Substitutions in a nanobody designed against a PqqD family chaperone

The target was an HPr-rel-A system PqqD family peptide chaperone from Bacteroidota.

Target sequence: MKLKPNIATSEAGFVFNPATGDSFAASPLAAEILALLRAGEPAAGIVAQLLARYDVSESQLRRDLDDFLAQLHSFQLLESAA

Starting nanobody (both chains numbered sequentially): QVQLVESGGGLVQPGGSLRLSCAASGFTVSSYTMAWFRQAPGKEREGVSWLWSRDGSTTYVDSVKDRFTISRHNANNTVYLQMNMLKPEDTAIYYCAADKRQPPIQPIGIFDYWGQGTQVTVSS

Predicted structure:
Amino acid sequence: MKLKPNIATSEAGFVFNPATGDSFAASPLAAEILALLRAGEPAAGIVAQLLARYDVSESQLRRDLDDFLAQLHSFQLLESAA
Amino acid sequence: QVQLVESGGGLVQPGGSLRLSCAASGFTVSSYTMAWFRQAPGKEREGVSWLWSRDGSTTYVDSVKDRFTISRHNANNTVYLQMNMLKPEDTAIYYCAADKRQPPIQPIGIFDYWGQGTQVTVSS
């Protein structure tokens, strides 16, 4: 699961998909997750890093991450499985 | 009934400051993602700042970063935009917006509720 290579992202939390012309604003946490996905971090690694930094339950974080990934897919921001 | 009422706009000289207020009714501001947008004459409406409901974090467009601060005051159910070091390019109608279910990423400009706007004019 990783970001399409042509998606433009910024540290300020802005995302542009040149294939669809869509622009997005993201929270600082979402921007962190997007950077980890671009670096190729697997979902378990993302969960581990976020649990170390944020006071949330693992089950809630996994649900929130799954929901976020599904949303990225619906916005055509994720690369299909090769 | 959800209502957003902006105030605090006006005429100010370059380098000046203004604080915009967005008084909300019909919902609790801490439960919604709140944002400020602006529209200058002849231009498309653009996002300025976001206050994300999930964690209280903020996002700013680069052109206002370090000059503008979005905040909320829960006791009076109001969101503010403190605007410092104002430039003529900041001249616009400023709109408050609210979104009930905001995931941590959103298409720009898609909000459930909008205020009527308040005019900010920066000129000598």
């Amino acid at each position: 699961m990783k970001l399409k290579p042509n998606i433009a992202t910024s540290e300020a939390g802005f995302v542009f998909n040149p294939a669809t012309g869509d622009s997005f604003a993201a929270s600082p946490l979402a921007a962190e997750i997007l950077a980890l996905l671009r670096a190729g971090e697997p979902a378990a690694g993302i969960v581990a890093q976020l649990l170390a930094r944020y006071d949330v339950s693992e089950s809630q974080l996994r649900r929130d991450l799954d929901d976020f990934l599904a949303q990225l897919h619906s916005f055509q921001l994720l690369e299909s499985a090769a | 009934q959800v209502q957003l009422v902006e105030s605090g706009g006006g005429l100010v000289q370059p380098g000046g400051s203004l604080r915009l207020s967005c008084a909300a009714s019909g919902f609790t501001v801490s439960s919604y993602t709140m944002a400020w947008f602006r529209q200058a004459p002849g231009k498309e409406r653009e996002g300025v700042s976001w206050l994300w409901s999930r964690d209280g974090s903020t996002t700013y467009v680069d052109s206002v970063k370090d000059r503008f601060t979005i905040s909320r005051h829960n006791a009076n159910n109001t969101v503010y935009l403190q605007m410092n070091m104002l430039k003529p390019e900041d001249t616009a109608i400023y709109y408050c917006a609210a979104d009930k279910r905001q995931p941590p990423i959103q298409p720009i400009g898609i909000f459930d509720y909008w205020g009527q706007g308040t005019q900010v004019t920066v000129s000598s």

All structures and effects described here were predicted computationally, and none was tested in the laboratory.

Trial 1. T59L+I105P gave a large predicted loss against the starting design, which remained the parent sequence. In the binder's CDR2, Thr59 had touched target Phe14 and hydrogen-bonded to the backbone of target Ala26. In CDR3, Ile105 had sat among target Phe24, Ala26, Phe68, Leu72 and Phe75. The variant could not be placed reliably on the target. Leucine lacks a hydroxyl, and proline is shorter than isoleucine and constrains the backbone, so either substitution could have been responsible.

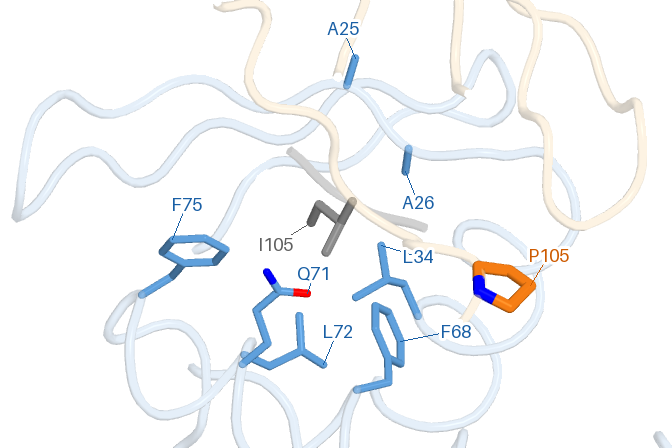
I105P overlaid on the parent pose near target Phe68, Leu72 and Phe75, with the old side chain gray, the new one orange and target residues blue. Each close-up shows one of several predicted models, with close polar atoms joined by dashes; the text goes by what most predictions agree on, which may be fewer bonds.

Trial 2. T59K scored below the parent sequence and was dropped. Like threonine, Lys59 contacted target Phe14 and hydrogen-bonded to the Ala26 backbone. It also bonded to the backbone of target Ala12 and lay against Gly13 and Ala26. These added contacts did not explain the loss, although confining a long, charged side chain may have cost more than they returned.

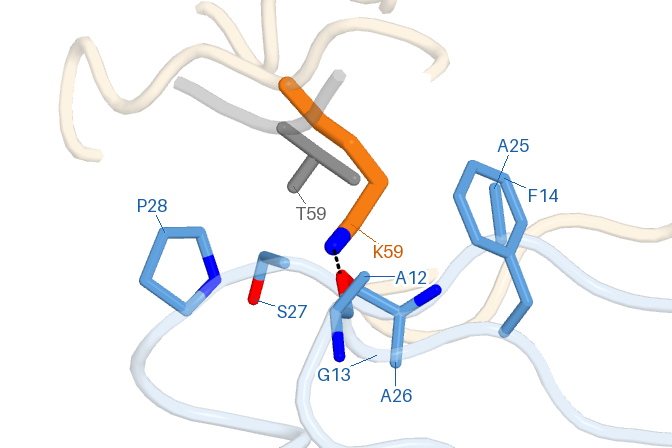
T59K with target Ala12, Gly13, Phe14 and Ala26.

Trial 3. The predicted effect of S57T was neutral, and the parent sequence was retained. Serine and threonine both rested against target Pro28 from this CDR2 position, which suggested that an extra methyl group could be accommodated but added little.

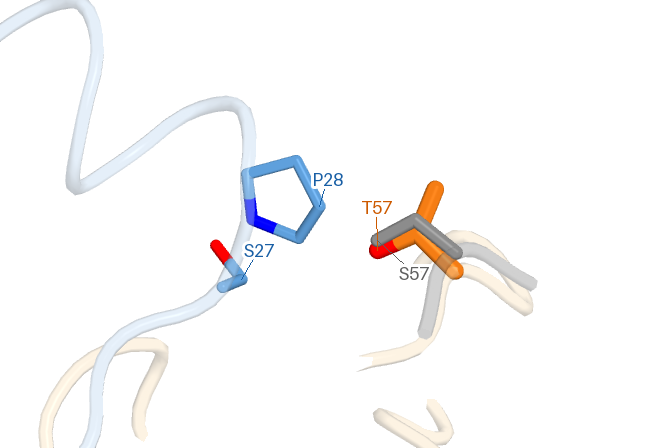
S57T beside target Ser27 and Pro28.

Trial 4. T58N scored about level with the parent sequence and was not adopted. Thr58 in CDR2 only grazed target Pro28, and asparagine did the same, as expected of a position at the margin of the interface.

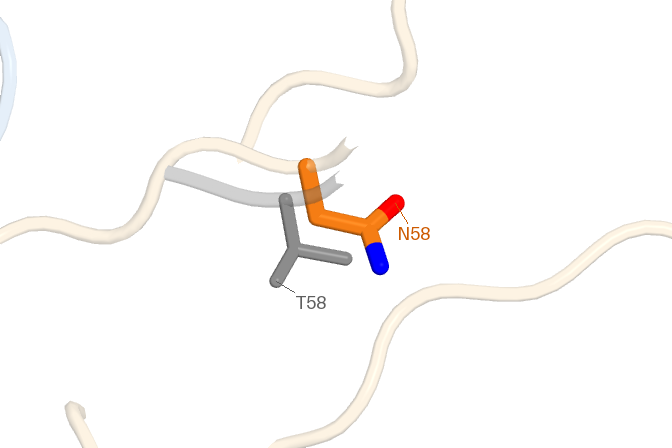
T58N, with no target residue near enough to be drawn.

Trial 5. P107V+I108G had a strongly negative predicted effect and was discarded. In the parent CDR3, Pro107 lay against target Phe24 and Phe75. Ile108 covered the target strand from Ser23 to Ala25 and shared a backbone hydrogen bond with Ser23. No dependable model of the variant complex emerged. Removing the proline ring and introducing glycine may have loosened the loop while stripping away nonpolar surface, but the trial did not separate the substitutions.

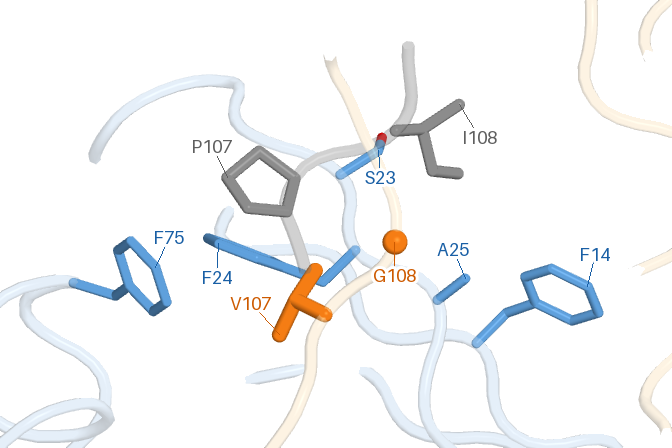
P107V+I108G overlaid on the parent pose, with target Ser23, Phe24, Ala25 and Phe75.

Trial 6. T58S produced no appreciable predicted change, so Thr58 stayed. Serine made the same glancing contact with target Pro28. Together with T58N, this indicated that small polar residues were largely interchangeable here.

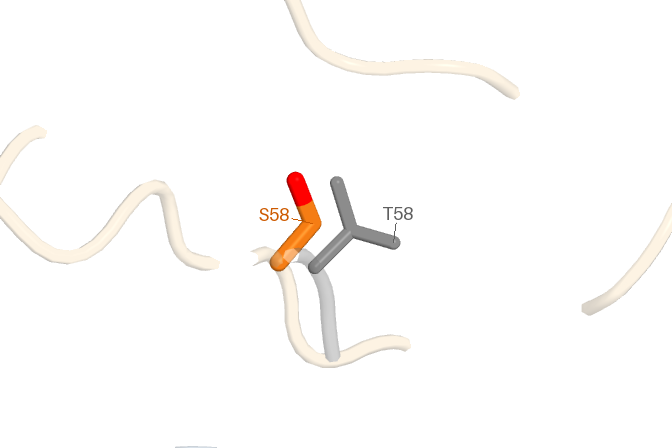
T58S, shown without target residues because none lies close enough.

Trial 7. W52Y scored far below the parent sequence and was rejected. Trp52 in CDR2 had lain across target Ala25, Ala26 and Ser27, whereas the variant's position on the target was uncertain. Such small target residues leave the backbone accessible, and the broad indole probably covered it better than a single tyrosine ring could.

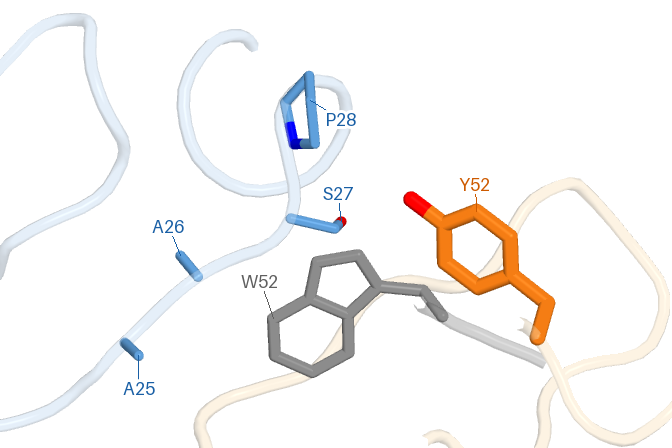
W52Y with target Ala25, Ala26, Ser27 and Pro28.

Trial 8. S57L brought a predicted loss and was not kept. Leucine still contacted target Pro28, so the contacts alone offered no explanation. Since threonine had been tolerated, binder position 57 may suit a small hydroxyl-bearing side chain better than a larger hydrophobic one.

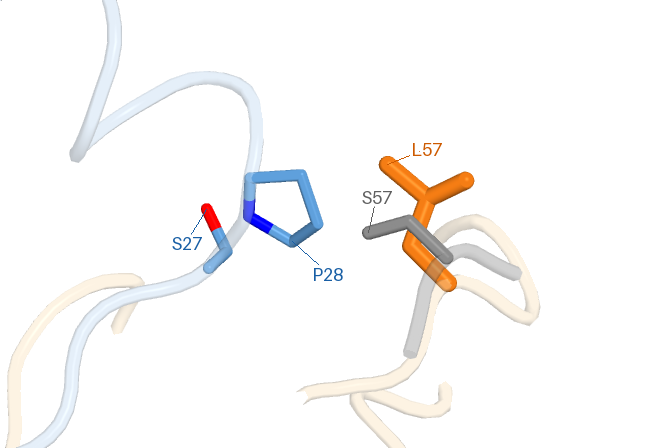
S57L next to target Ser27 and Pro28.

Trial 9. The predicted effect of I108L was strongly negative, leaving the parent sequence unchanged. Ile108 had fitted against target Ser23, Phe24 and Ala25, but the leucine variant yielded no reliable binding geometry. The two residues match in size, which pointed to shape as the cause. Isoleucine branches next to the backbone and may have better supported the extended conformation that paired with target Ser23.

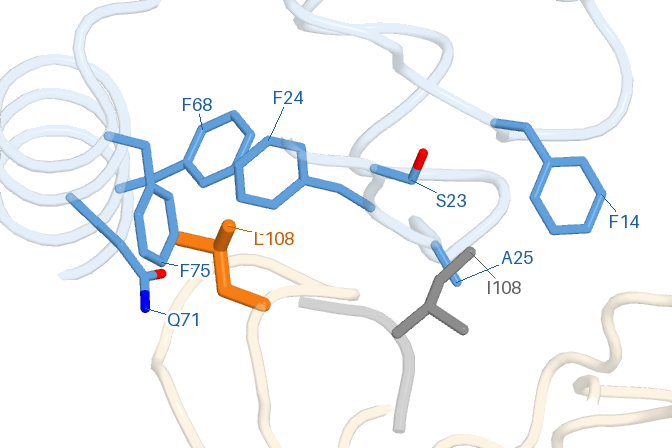
I108L overlaid on the parent pose near target Phe14, Ser23, Phe24 and Ala25.

Trial 10. W50S caused a large predicted loss and was set aside. Trp50 in CDR2 had contacted target Phe14 and Ala25, and without it the complex could not be modelled with confidence. Serine was presumably too small and polar to cover this hydrophobic patch.

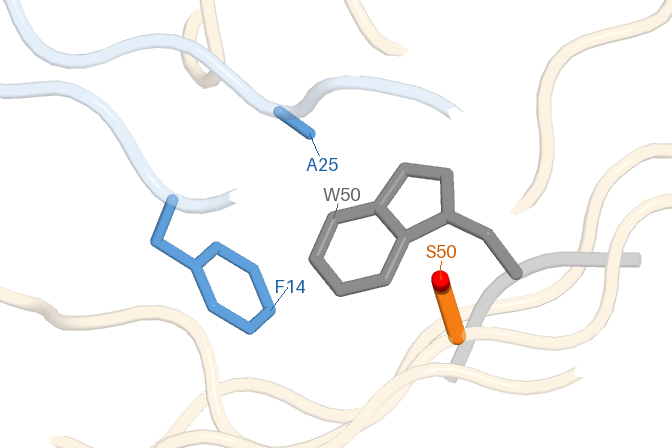
W50S with target Phe14 and Ala25.

Trial 11. P104L gave a predicted gain, and the variant became the parent sequence. Leu104 in CDR3 preserved proline's backbone hydrogen bond with target Ser27 and its contact with target Phe68. Its backbone also formed a new hydrogen bond to target Gln71. Release from the proline ring may have let the loop settle against the target helix while keeping a nonpolar side chain beside Phe68.

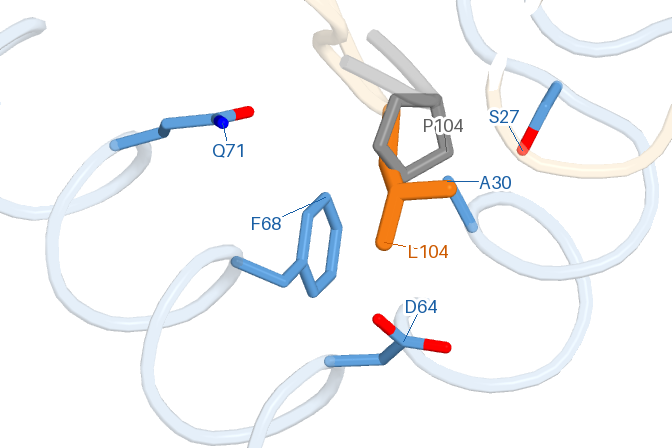
P104L among target Ser27, Ala30, Phe68 and Gln71.

Trial 12. R54I+Q106E scored above the parent sequence, and both substitutions were carried forward. Arg54 in CDR2 had formed salt bridges with target Asp64 and Asp67, whereas Ile54 only brushed target Leu29 and Asp64. Glu106 in CDR3 kept glutamine's backbone pairing with target Ala25. Elsewhere in the binder, the Arg101 backbone gained a hydrogen bond to target Gln71, Leu104 reached target Ala30, and Ile105 lost contact with target Phe75. A small shift of CDR3 may have contributed, but neither substitution could be credited individually. The salt bridges appeared dispensable in this combination.

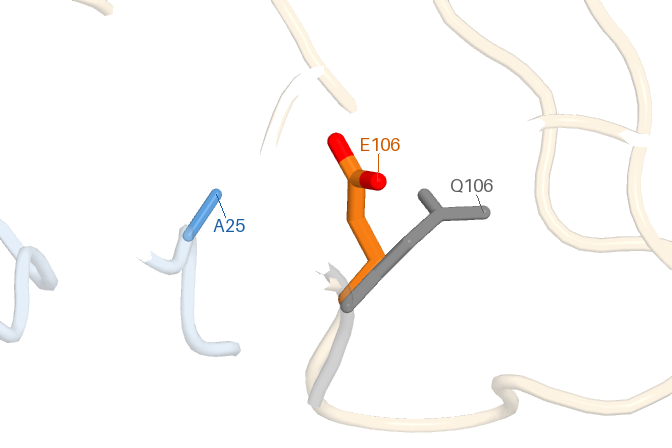
Q106E beside target Ala25.

Trial 13. Q102Y had a positive predicted effect and was incorporated into the parent sequence. Gln102 in CDR3 had made only marginal contact with target Gln71, while Tyr102 rested against target Phe75. The gain plausibly came from placing an aromatic ring against another at the edge of the target's hydrophobic surface, from a position that had contributed little.

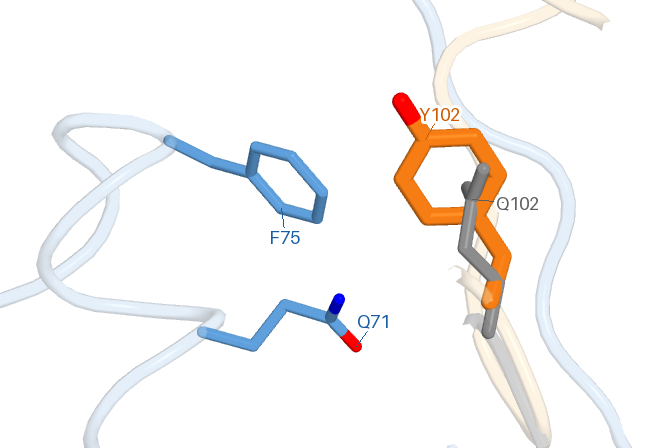
Q102Y with target Gln71 and Phe75.

Trial 14. L104T+I105T scored far below the parent sequence and was discarded. Leu104 had contacted target Ala30 and Phe68, and Ile105 had nestled among target Phe24, Ala26, Phe68 and Leu72. The variant had no well-defined placement. The threonines probably filled this nonpolar region less completely and brought in hydroxyl groups that were costly to bury, though their separate effects were unknown.

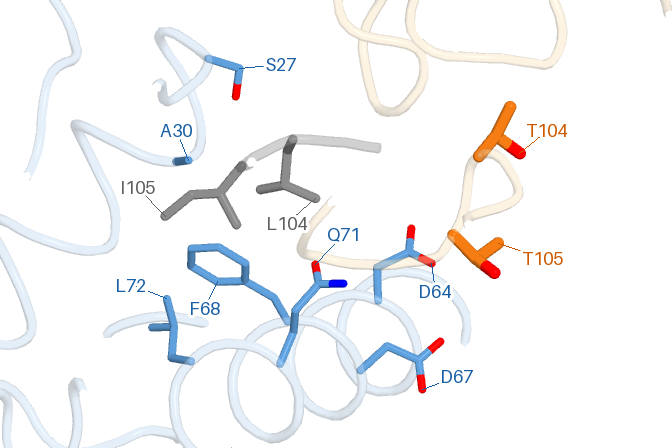
L104T+I105T overlaid on the parent pose near target Ser27, Ala30, Phe68 and Leu72.

Trial 15. A large predicted loss followed W52Y+T59H, and neither substitution was kept. Tyr52 still lay against target Ala26 and Ser27, but exchanged packing with Ala25 for a hydrogen bond to its backbone. His59 contacted target Gly13 and Phe14 and bonded to the backbone of Ala12 instead of Ala26. Binder Ile108 also lost its contact with target Ala25. The new hydrogen bonds apparently did not make up for what was lost. W52Y alone had already caused a large loss in an earlier parent sequence, so the part played by histidine remained unclear.

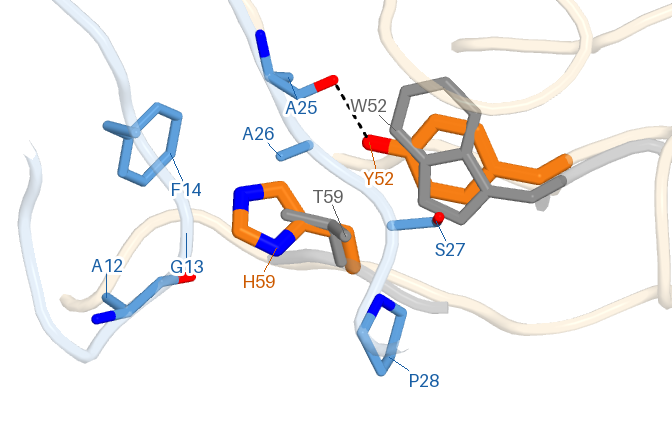
W52Y+T59H with target Ala12, Gly13, Phe14, Ala25, Ala26 and Ser27.

Trial 16. For I105K the predicted effect was strongly negative, and isoleucine was retained. The variant could not be positioned convincingly. In the parent arrangement, lysine would have carried a charge into the pocket lined by target Phe24, Ala26, Phe68 and Leu72, none of which could neutralize it. This single substitution supported a need for a well-fitting hydrophobic residue at position 105, consistent with the paired substitutions in trials 1 and 14.

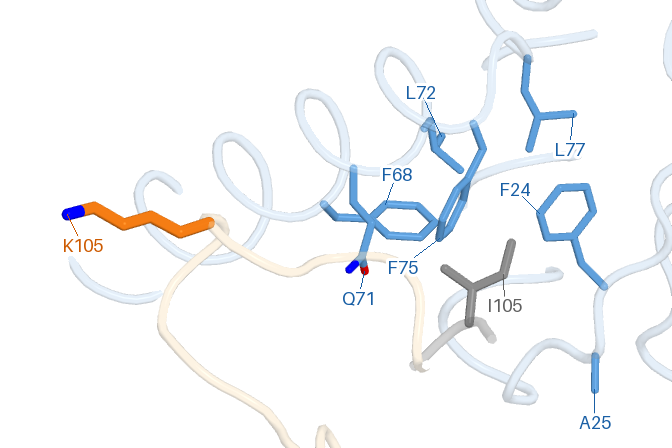
I105K overlaid on the parent pose among target Phe24, Phe68, Leu72 and Phe75.

Trial 17. W52A resulted in a large predicted loss and was rejected. No trustworthy complex was obtained, and a methyl group could hardly have replaced the indole that spanned target Ala25, Ala26 and Ser27. With tyrosine also disfavored, the position seemed to depend on the size and shape of tryptophan rather than on aromatic character alone.

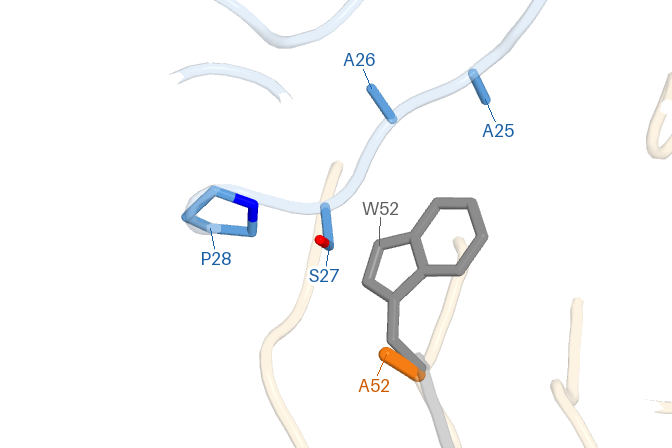
W52A overlaid on the parent pose beside target Ala25, Ala26 and Ser27.

Trial 18. I108W scored below the parent sequence and was not adopted. Trp108 maintained the backbone hydrogen bond with target Ser23 and the contacts with Phe14 and Ser23, but lost those that isoleucine made with target Phe24 and Ala25. The bulky ring probably could not lie as closely along the strand. As with leucine, hydrophobicity alone appeared insufficient.

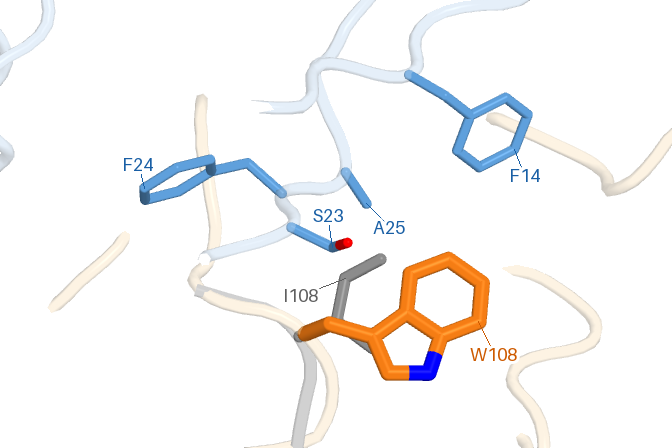
I108W with target Phe14, Ser23, Phe24 and Ala25.

Trial 19. I54E left the prediction essentially unchanged, and the parent sequence kept Ile54. Isoleucine had scarcely reached target Asp64. Glutamate put a like charge near that residue, and binder Leu104 lost its contact with target Ala30. Neither change carried an evident penalty, perhaps because position 54 was peripheral enough for solvent to screen the charges and the Ala30 contact was minor.

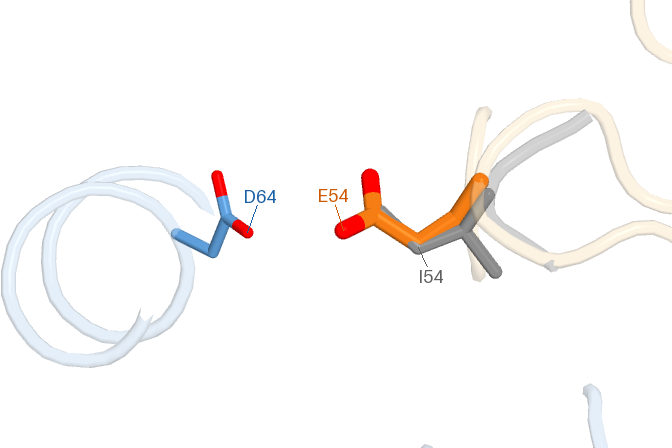
I54E near target Asp64.

The best design overall was the one established in trial 13. It carried R54I+Q102Y+P104L+Q106E, scored far above the starting design and had a confidently predicted interface.

Final sequence: QVQLVESGGGLVQPGGSLRLSCAASGFTVSSYTMAWFRQAPGKEREGVSWLWSIDGSTTYVDSVKDRFTISRHNANNTVYLQMNMLKPEDTAIYYCAADKRYPLIEPIGIFDYWGQGTQVTVSS

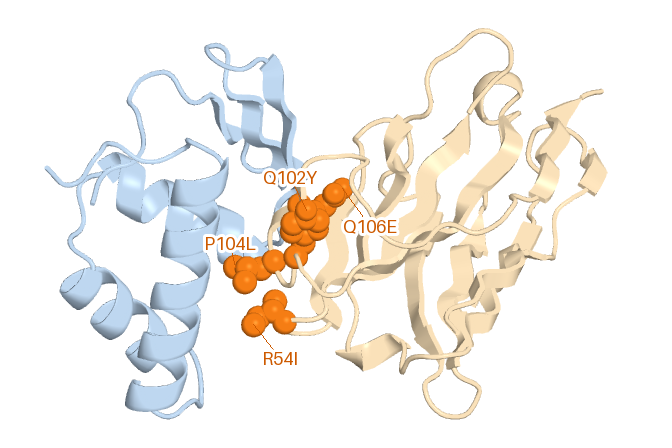
The final complex, with the target pale blue, the binder pale orange and the side chains that differ from the start shown as orange spheres.

The predictions favored a binder whose CDR3 paired with the target backbone and covered the adjacent hydrophobic surface. Binder Leu104, Glu106 and Ile108 made backbone hydrogen bonds with target Ser27, Ala25 and Ser23, respectively. Isoleucine was preferred at binder position 105, in the pocket formed by target Phe24, Ala26, Phe68 and Leu72, and at position 108, where even leucine was poorly tolerated. Leucine was favored over proline at 104, and tyrosine over glutamine at 102, where it joined binder Pro107 against target Phe75.

In CDR2, the predictions favored broad tryptophan rings at 50 and 52, over target Phe14 and the stretch from Ala25 to Ser27. They also favored a compact hydrogen-bonding threonine at 59, which met target Phe14 alongside framework Val61. Binder position 57 accepted serine or threonine, 58 accepted small polar residues, and 54 needed no positive charge in the Glu106 background. The changes to avoid were smaller replacements for either tryptophan, charged or polar side chains in the hydrophobic pocket, altered side-chain shape at 108 and longer residues at 57 or 59, even where these added modelled contacts.